# Shaping a minibinder for a TusA family sulfurtransferase

The target is a sulfurtransferase TusA family protein from Clostridiaceae.

Target sequence: MSEYKMNIKGKIVLEDYSSVYDYMSIIGENDNLTIEIDGDDDENKEIICNMLKNKKFTVSLNETCDGKRRYIKAFKM

Starting binder sequence: SIRERIIKVLEELPISPELMFFLMEVIGSLAKEVKEKNGKEAAERFLEAMGAQKGFTLEERRNKAIEYLKQQ

Folding the sequences together gives this model.
Amino acid sequence: MSEYKMNIKGKIVLEDYSSVYDYMSIIGENDNLTIEIDGDDDENKEIICNMLKNKKFTVSLNETCDGKRRYIKAFKM
Amino acid sequence: SIRERIIKVLEELPISPELMFFLMEVIGSLAKEVKEKNGKEAAERFLEAMGAQKGFTLEERRNKAIEYLKQQ
């Protein structure tokens, strides 16, 4: 079981999508990917979530209590 | 060979969305293979060498993938 983490600062750009795809390629069963997003870019968060779902990941969106930190958590069964 | 065909496509496609998607599949498949053979750390280093989270242009990523494939 491995845990992978990446950070996206500010607005989500094309390079971020490519990096997400790269990490999806090495996530196996029992592995977890956490994507921390410090920006307020809800449209592009949904795009990232759909990318993950299309590759059969189980995806959840989480926030800290103050709403300043947002996380996409993804894993494969 | 399949490897030789992949290199030819990478060299012939212009810088374009088609190249980007093809390259993403190529790099992803190679990374999975590296993980299976050499483990997680090796796969992470491979992705880093291919420019993951390094600000590489599409052309730079393509050239790194070609370089790797030619060494295989």
């Amino acid at each position: 079981m491995s845990e992978y983490k990446m950070n996206i600062k500010g607005k989500i750009v094309l390079e971020d999508y490519s990096s997400v795809y790269d990490y999806m390629s090495i996530i196996g069963e029992n592995d977890n990917l956490t994507i921390e997003i410090d920006g307020d870019d809800d449209e592009n968060k949904e795009i990232i979530c759909n990318m993950l779902k299309n590759k059969k990941f189980t995806v959840s969106l989480n926030e800290t209590c103050d709403g300043k930190r947002r996380y996409i958590k993804a894993f494969k069964m | 060979s399949i490897r030789e065909r992949i290199i030819k496509v990478l060299e012939e496609l212009p810088i374009s969305p088609e190249l980007m998607f093809f390259l993403m599949e190529v790099i992803g498949s190679l990374a999975k293979e590296v993980k299976e053979k050499n483990g997680k750390e090796a796969a992470e280093r491979f992705l880093e060498a291919m420019g993951a989270q390094k600000g590489f242009t599409l052309e730079e990523r393509r050239n790194k993938a070609i370089e790797y494939l030619k060494q295989q």

All structures and effects on binding here are computed, not measured, and reflect how a structure prediction model judges the interface.

## The binder's helices and loop

What does K40T do in the binder's third helix, where Lys40 has no assignable partner because the starting design cannot be reliably placed on the target? It is predicted to be neutral. Placement remains uncertain with the shorter, uncharged threonine, and the starting design stays the running best.

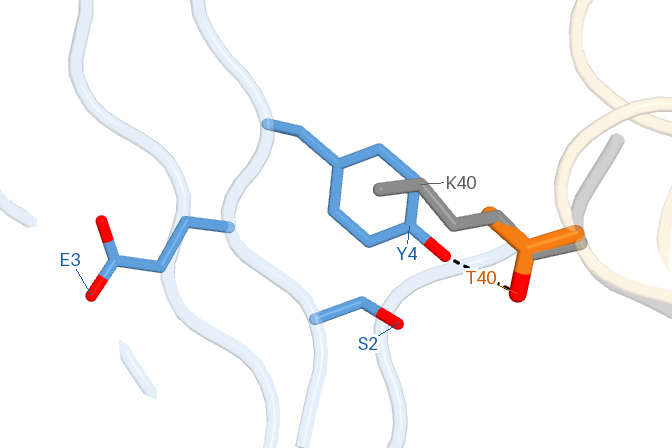
K40T with target Ser2, Glu3 and Tyr4, showing the old side chain in gray, the new one in orange and target residues in blue. These views use one predicted model apiece and draw its polar contacts as dashes; the description keeps to bonds found in a majority of the models.

How about A31W, which puts a bulky ring in place of the second helix's small Ala31? The modelled interface deteriorates. Neither design docks convincingly, so no contact explains why.

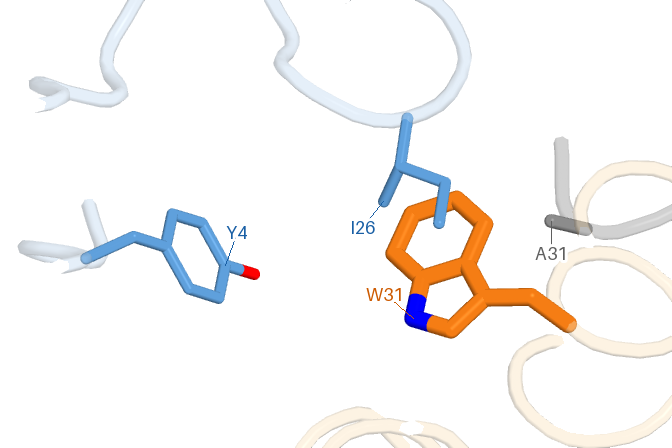
A31W with target Tyr4 and Ile26.

What follows from E25R + K32E + K54Y + R61K, which reverses two charges in the second helix, makes a loop lysine aromatic and swaps a fourth-helix arginine for lysine? The set is predicted to be deleterious. With placement still unresolved, no single mutation can be blamed.

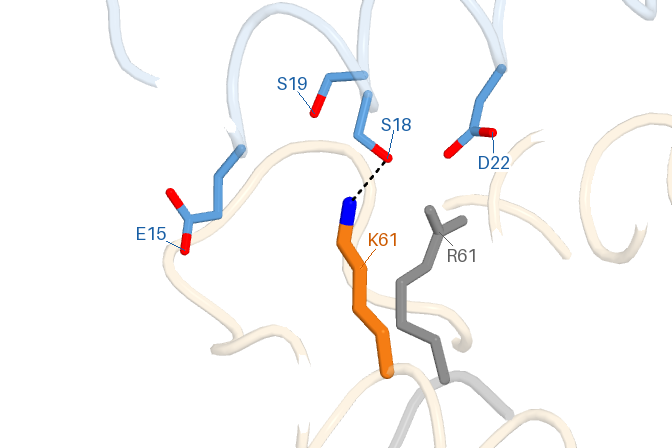
R61K with target Glu15, Ser18, Ser19 and Asp22.

Does it matter if K35I turns the second helix's charged Lys35 into a branched hydrophobic residue? The modelled interface deteriorates, and there are no dependable contacts to supply a reason.

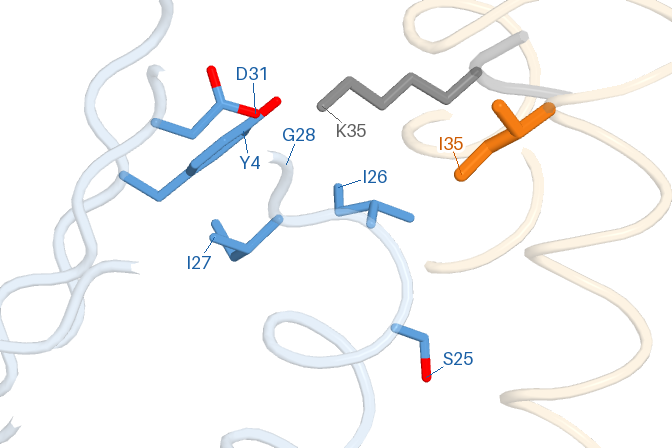
K35I with target Tyr4, Ser25, Ile26, Ile27, Gly28 and Asp31.

What comes of A52S, which adds a hydroxyl to Ala52 in the binder's loop? It is predicted to be deleterious, for reasons the unsettled docking leaves open.

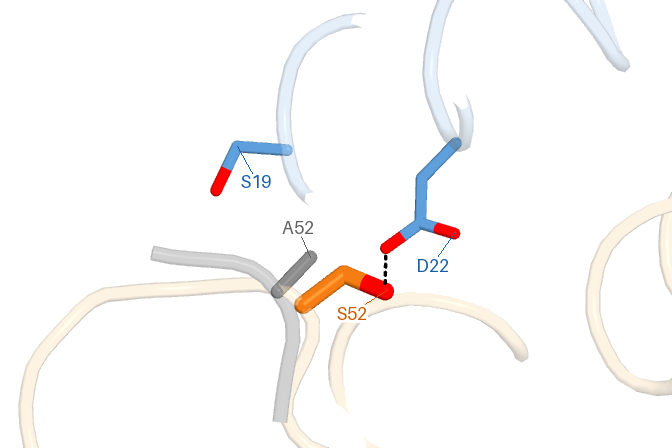
A52S with target Ser19 and Asp22.

## Around target Leu14, Ser18 and Asp22

How does M20F fare, replacing the second helix's flexible Met20, which has no established partner, with an aromatic residue? The modelled interface improves, and this variant becomes the running best. The binder now takes a definite position, with Phe20 against target Leu14 and Ser18. A rigid ring plausibly gives this helical patch a broader surface to rest on.

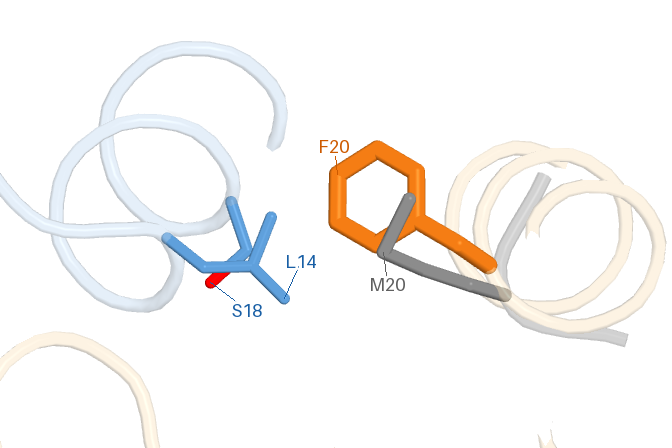
M20F with target Leu14 and Ser18.

What happens when I2E + F20R + M24E + Q53E introduces four charges? Binder Ile2 has no lasting partner, Phe20 meets target Leu14 and Ser18, and binder Met24 lies against target Ser18 and Tyr21. Binder Gln53 touches target Met6 and hydrogen-bonds with target Asn7, Ser19 and Tyr23.

The combination is predicted to be strongly deleterious, and the binder loses its defined position. Burying charges where neutral side chains sat is probably costly, though the individual effects cannot be separated.

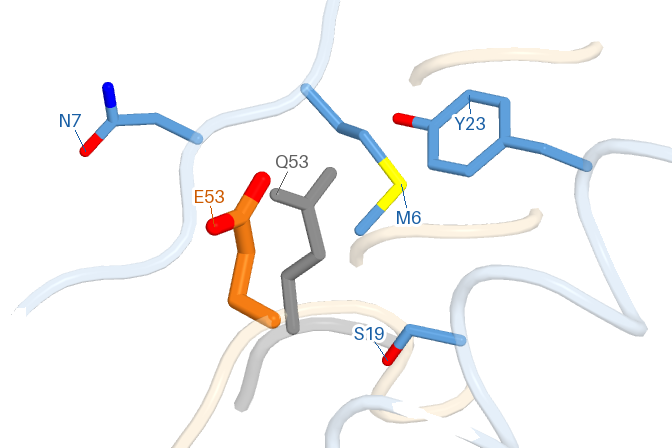
Q53E with target Met6, Asn7, Ser19 and Tyr23.

And if F20Y adds a hydroxyl to the ring that rests on target Leu14 and Ser18? This is predicted to be beneficial and is carried forward. Binder Tyr20 keeps the packing and hydrogen-bonds to the backbone of both residues. These bonds seem to outweigh a hydrogen bond lost between binder Arg61 and target Ser18.

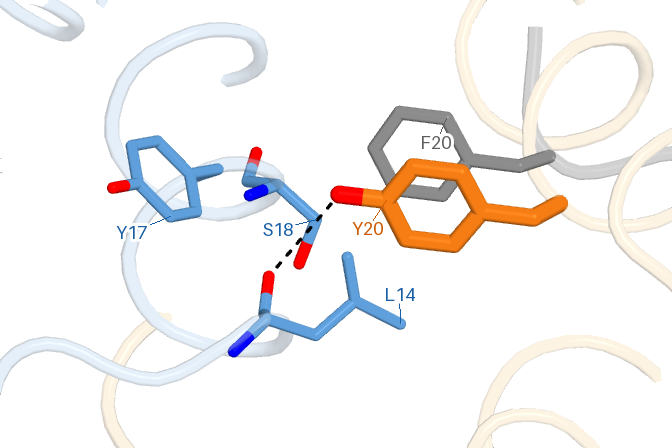
F20Y with target Leu14, Tyr17 and Ser18.

Binder Arg61 forms a salt bridge with target Asp22, so what does R61N do? The modelled interface deteriorates sharply, and the docking becomes uncertain. Asparagine is shorter and uncharged, which suggests that reaching this aspartate with a positive group helps hold the binder in place.

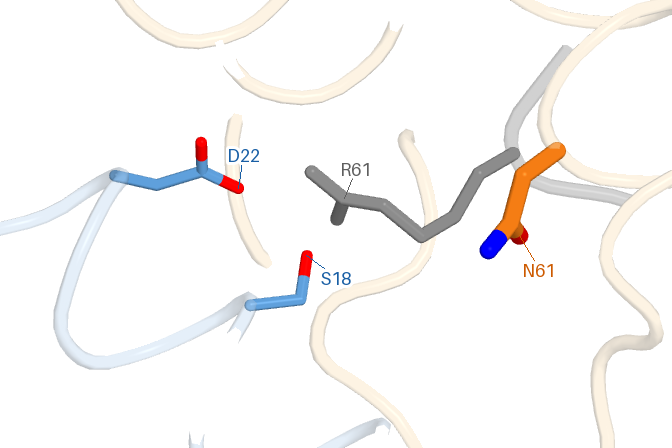
R61N with target Ser18 and Asp22.

## Around target Tyr23 and Ile26

What is the effect of L47I, which moves the branch point of a third-helix side chain lying against target Asp22, Tyr23 and Ile26? The modelled interface improves, and Ile47 joins the running best. It touches the same residues, perhaps with a better fit.

Shifts elsewhere may also contribute. Binder Lys32 now meets target Ser25, while binder Lys40 leaves target Ser2 and Tyr4 and takes over from binder Lys35 in a salt bridge with target Asp31.

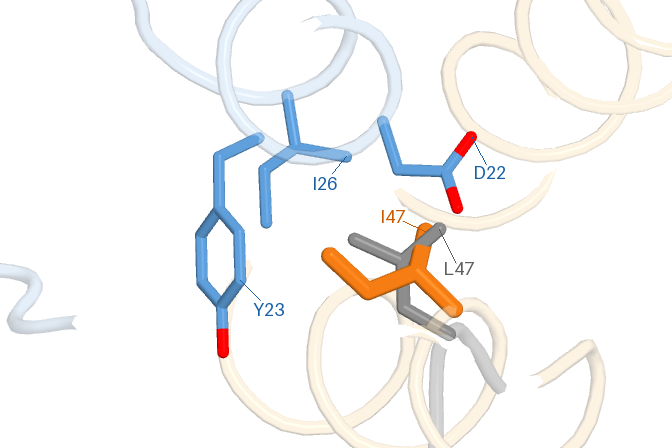
L47I with target Asp22, Tyr23 and Ile26.

How does the binder respond to K32H + I47W + E48L + G51N? Its Lys32 rests on target Ser25 and its Ile47 on target Asp22, Tyr23 and Ile26. Its Glu48 only grazes target Tyr23, as its Gly51 does target Glu15 and Ser19.

The variant is predicted to be strongly deleterious, leaving no trustworthy placement. Tryptophan may be too large for the isoleucine's site, or the loop may need glycine's flexibility, but neither idea is tested alone.

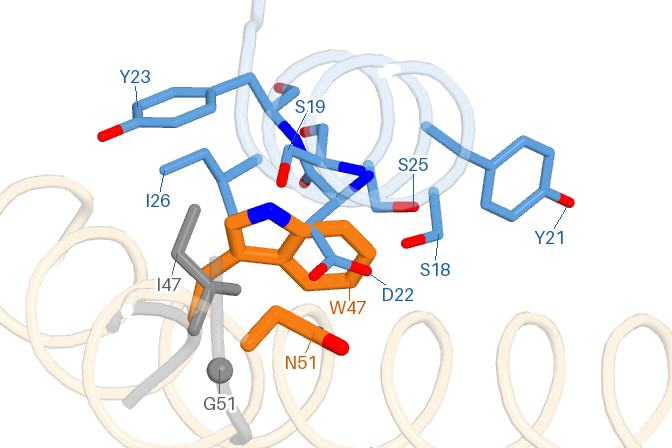
I47W + G51N laid onto the earlier design's pose, with target Ser18, Ser19, Tyr21, Asp22, Tyr23, Ser25 and Ile26.

What about E48R + Q53N + K54Q + T57S, in the third helix and the loop after it? Binder Glu48 and Lys54 brush target Tyr23 and Glu15 respectively, and binder Thr57 has no regular partner. Binder Gln53 lies against target Met6 and Tyr23 and hydrogen-bonds with target Asn7, Glu15, Ser19 and Tyr23.

The set is predicted to be beneficial, and all four mutations are kept. Binder Arg48 and the unchanged Glu44 both gain hydrogen bonds to target Tyr23. The shorter Asn53 gives up target Tyr23 and Glu15, but still touches Met6, bonds to the Asn7 backbone and uses its own backbone to bond with Ser19. The helix may serve the target's tyrosine better than the loop did, although the credit belongs to the whole set.

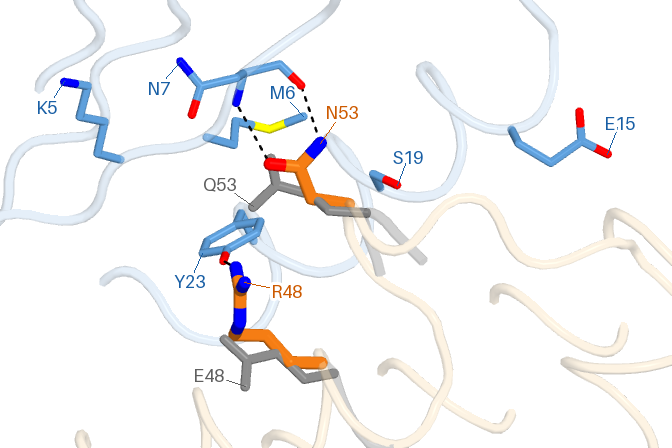
Q53N + E48R with target Lys5, Met6, Asn7, Glu15, Ser19 and Tyr23.

## The binder's first and second helices

What changes when M24Q puts an amide where binder Met24 contacts target Ser18 and Tyr21? The mutation is predicted to be neutral and is not kept. Gln24 retains only the contact with target Tyr21, suggesting that touching Ser18 from here adds little.

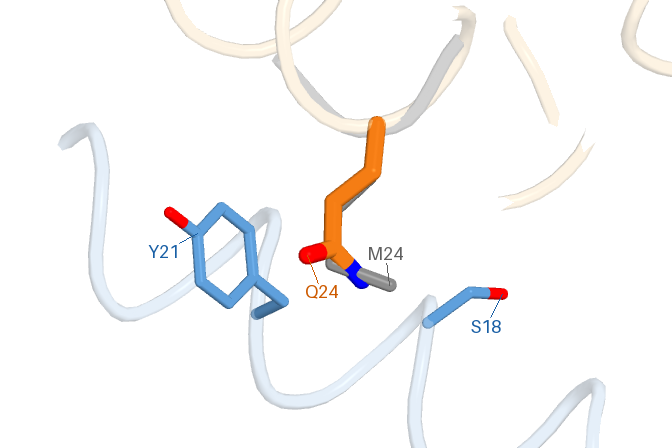
M24Q with target Ser18 and Tyr21.

Does I2R make a difference in the first helix, where Ile2 makes no persistent contact with the target? The modelled interface is essentially unchanged, probably because arginine finds no partner either. The running best keeps Ile2.

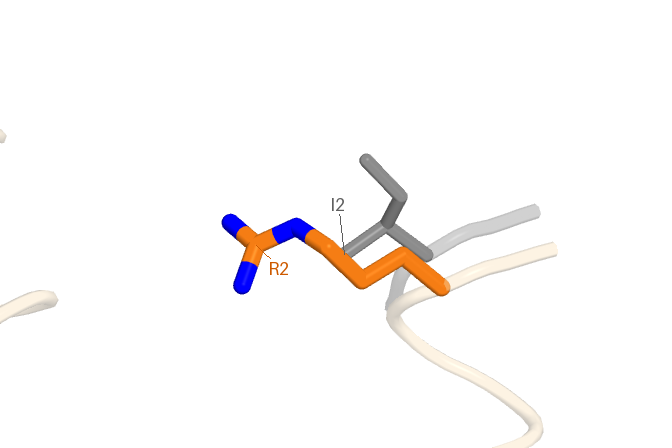
I2R, with no target residue close enough to be drawn.

What of K37R, which exchanges one positive side chain for another at a second-helix site that does not engage the target? It is predicted to be neutral, and Lys37 stays. Arg37 also remains uninvolved, consistent with the lack of effect.

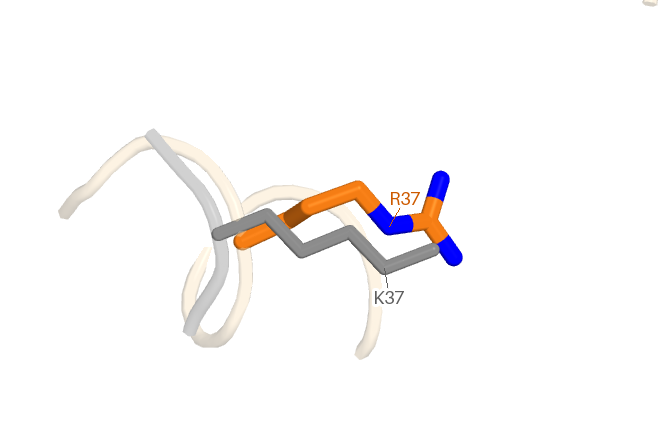
K37R, with no target residue near enough to show.

## The target's strands and the binder's loop

Where does K32L + K40R + I47V + F56S lead? Binder Lys32 touches target Ser25, and binder Lys40 pairs with target Asp31. Binder Ile47 sits against target Asp22, Tyr23 and Ile26, while the loop's Phe56 skims target Glu15.

The modelled interface deteriorates severely, and the binder can no longer be placed with confidence. Valine may underfill the isoleucine's site, and losing the phenylalanine may loosen the loop, but any of the four could contribute.

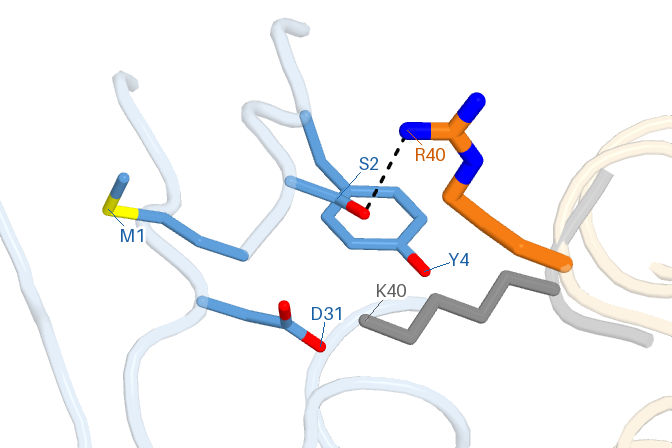
K40R with target Met1, Ser2, Tyr4 and Asp31.

How does Y20F + N53G + S57T + Y68F turn out? Binder Tyr20 packs and hydrogen-bonds with target Leu14 and Ser18, and binder Asn53 engages target Met6, Asn7 and Ser19. Binder Ser57 and the fourth helix's Tyr68 have no stable partners on the target.

The variant is predicted to be strongly deleterious, though it still docks. Phe20 keeps its packing without the hydrogen bonds, and Gly53 retains only its backbone bond to target Ser19. Binder Met24 loses target Ser18, while binder Ala52 gains target Ser19 and binder Thr57 grazes target Glu15. The earlier F20Y result suggests that the missing hydroxyl at position 20 explains part of the decline, and losing the loop's hold on the target strand may add to it.

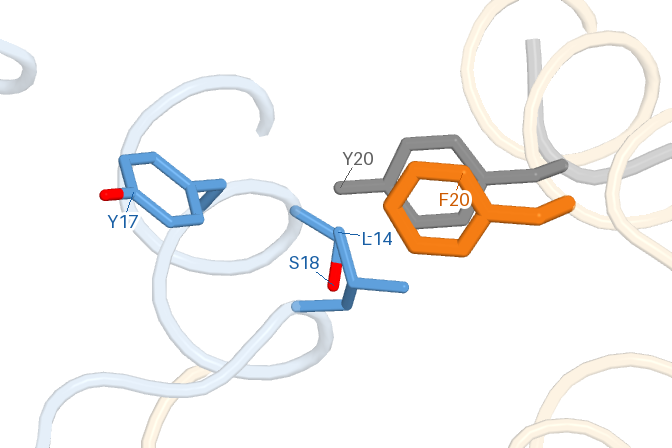
Y20F with target Leu14, Tyr17 and Ser18.

What if A52Y places a large ring in the loop, where binder Ala52 rests against target Asp22? The mutation is predicted to be neutral and is not adopted. Tyr52 lies against target Met6, Ser19 and Tyr23 and bonds to the Asn7 backbone, while the backbone of binder Gly55 bonds to target Glu15.

Meanwhile, binder Lys40 trades its salt bridge with target Asp31 for contacts with target Glu3 and Tyr4. Binder Lys32 and Glu44 lose target Ser25 and Tyr4 respectively. The gains and losses appear to cancel.

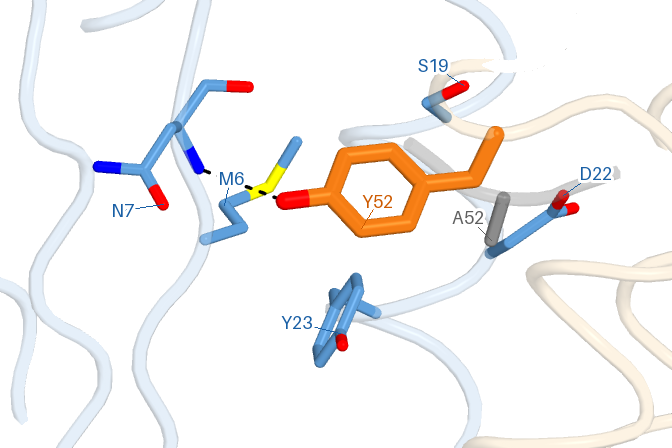
A52Y with target Met6, Asn7, Ser19, Asp22 and Tyr23.

## The whole interface

The best design overall carries M20Y + L47I + E48R + Q53N + K54Q + T57S. Its modelled interface is greatly improved over the start and is predicted with confidence.

Final binder sequence: SIRERIIKVLEELPISPELYFFLMEVIGSLAKEVKEKNGKEAAERFIRAMGANQGFSLEERRNKAIEYLKQQ

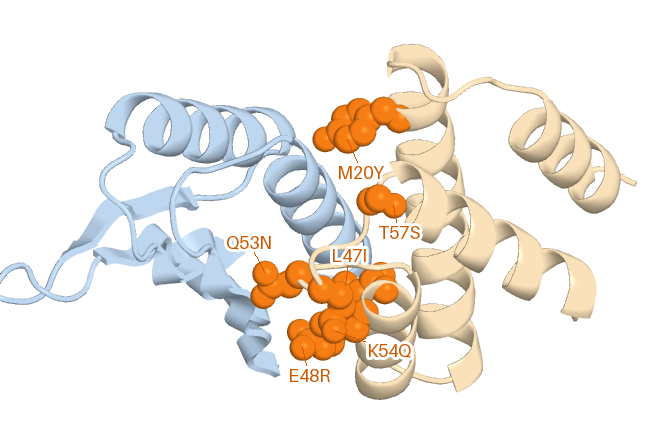
The final complex, with the target in pale blue, the binder in pale orange and side chains that differ from the start as orange spheres.

The predictions favor tyrosine at binder position 20, where it both covers target Leu14 and Ser18 and bonds to their backbone. They prefer isoleucine to leucine at 47, against target Asp22, Tyr23 and Ile26, and a long, positive arginine at 61 to pair with target Asp22. Each of these preferences is supported by a mutation made alone.

With less certainty, they favor hydrogen-bonding side chains at binder positions 44 and 48 for target Tyr23, and an amide at 53 for target Met6 and the Asn7 backbone. Binder Met24, Lys32, Lys35, Lys40, Ala43 and Ala52 complete the contact surface, with glutamine tolerated at 24 and tyrosine at 52.

The predictions argue against a short, neutral residue at binder position 61. On the evidence of combined mutations, they also disfavor charges at 20, 24 and 53, a much larger or a smaller residue at 47, and glycine at 53.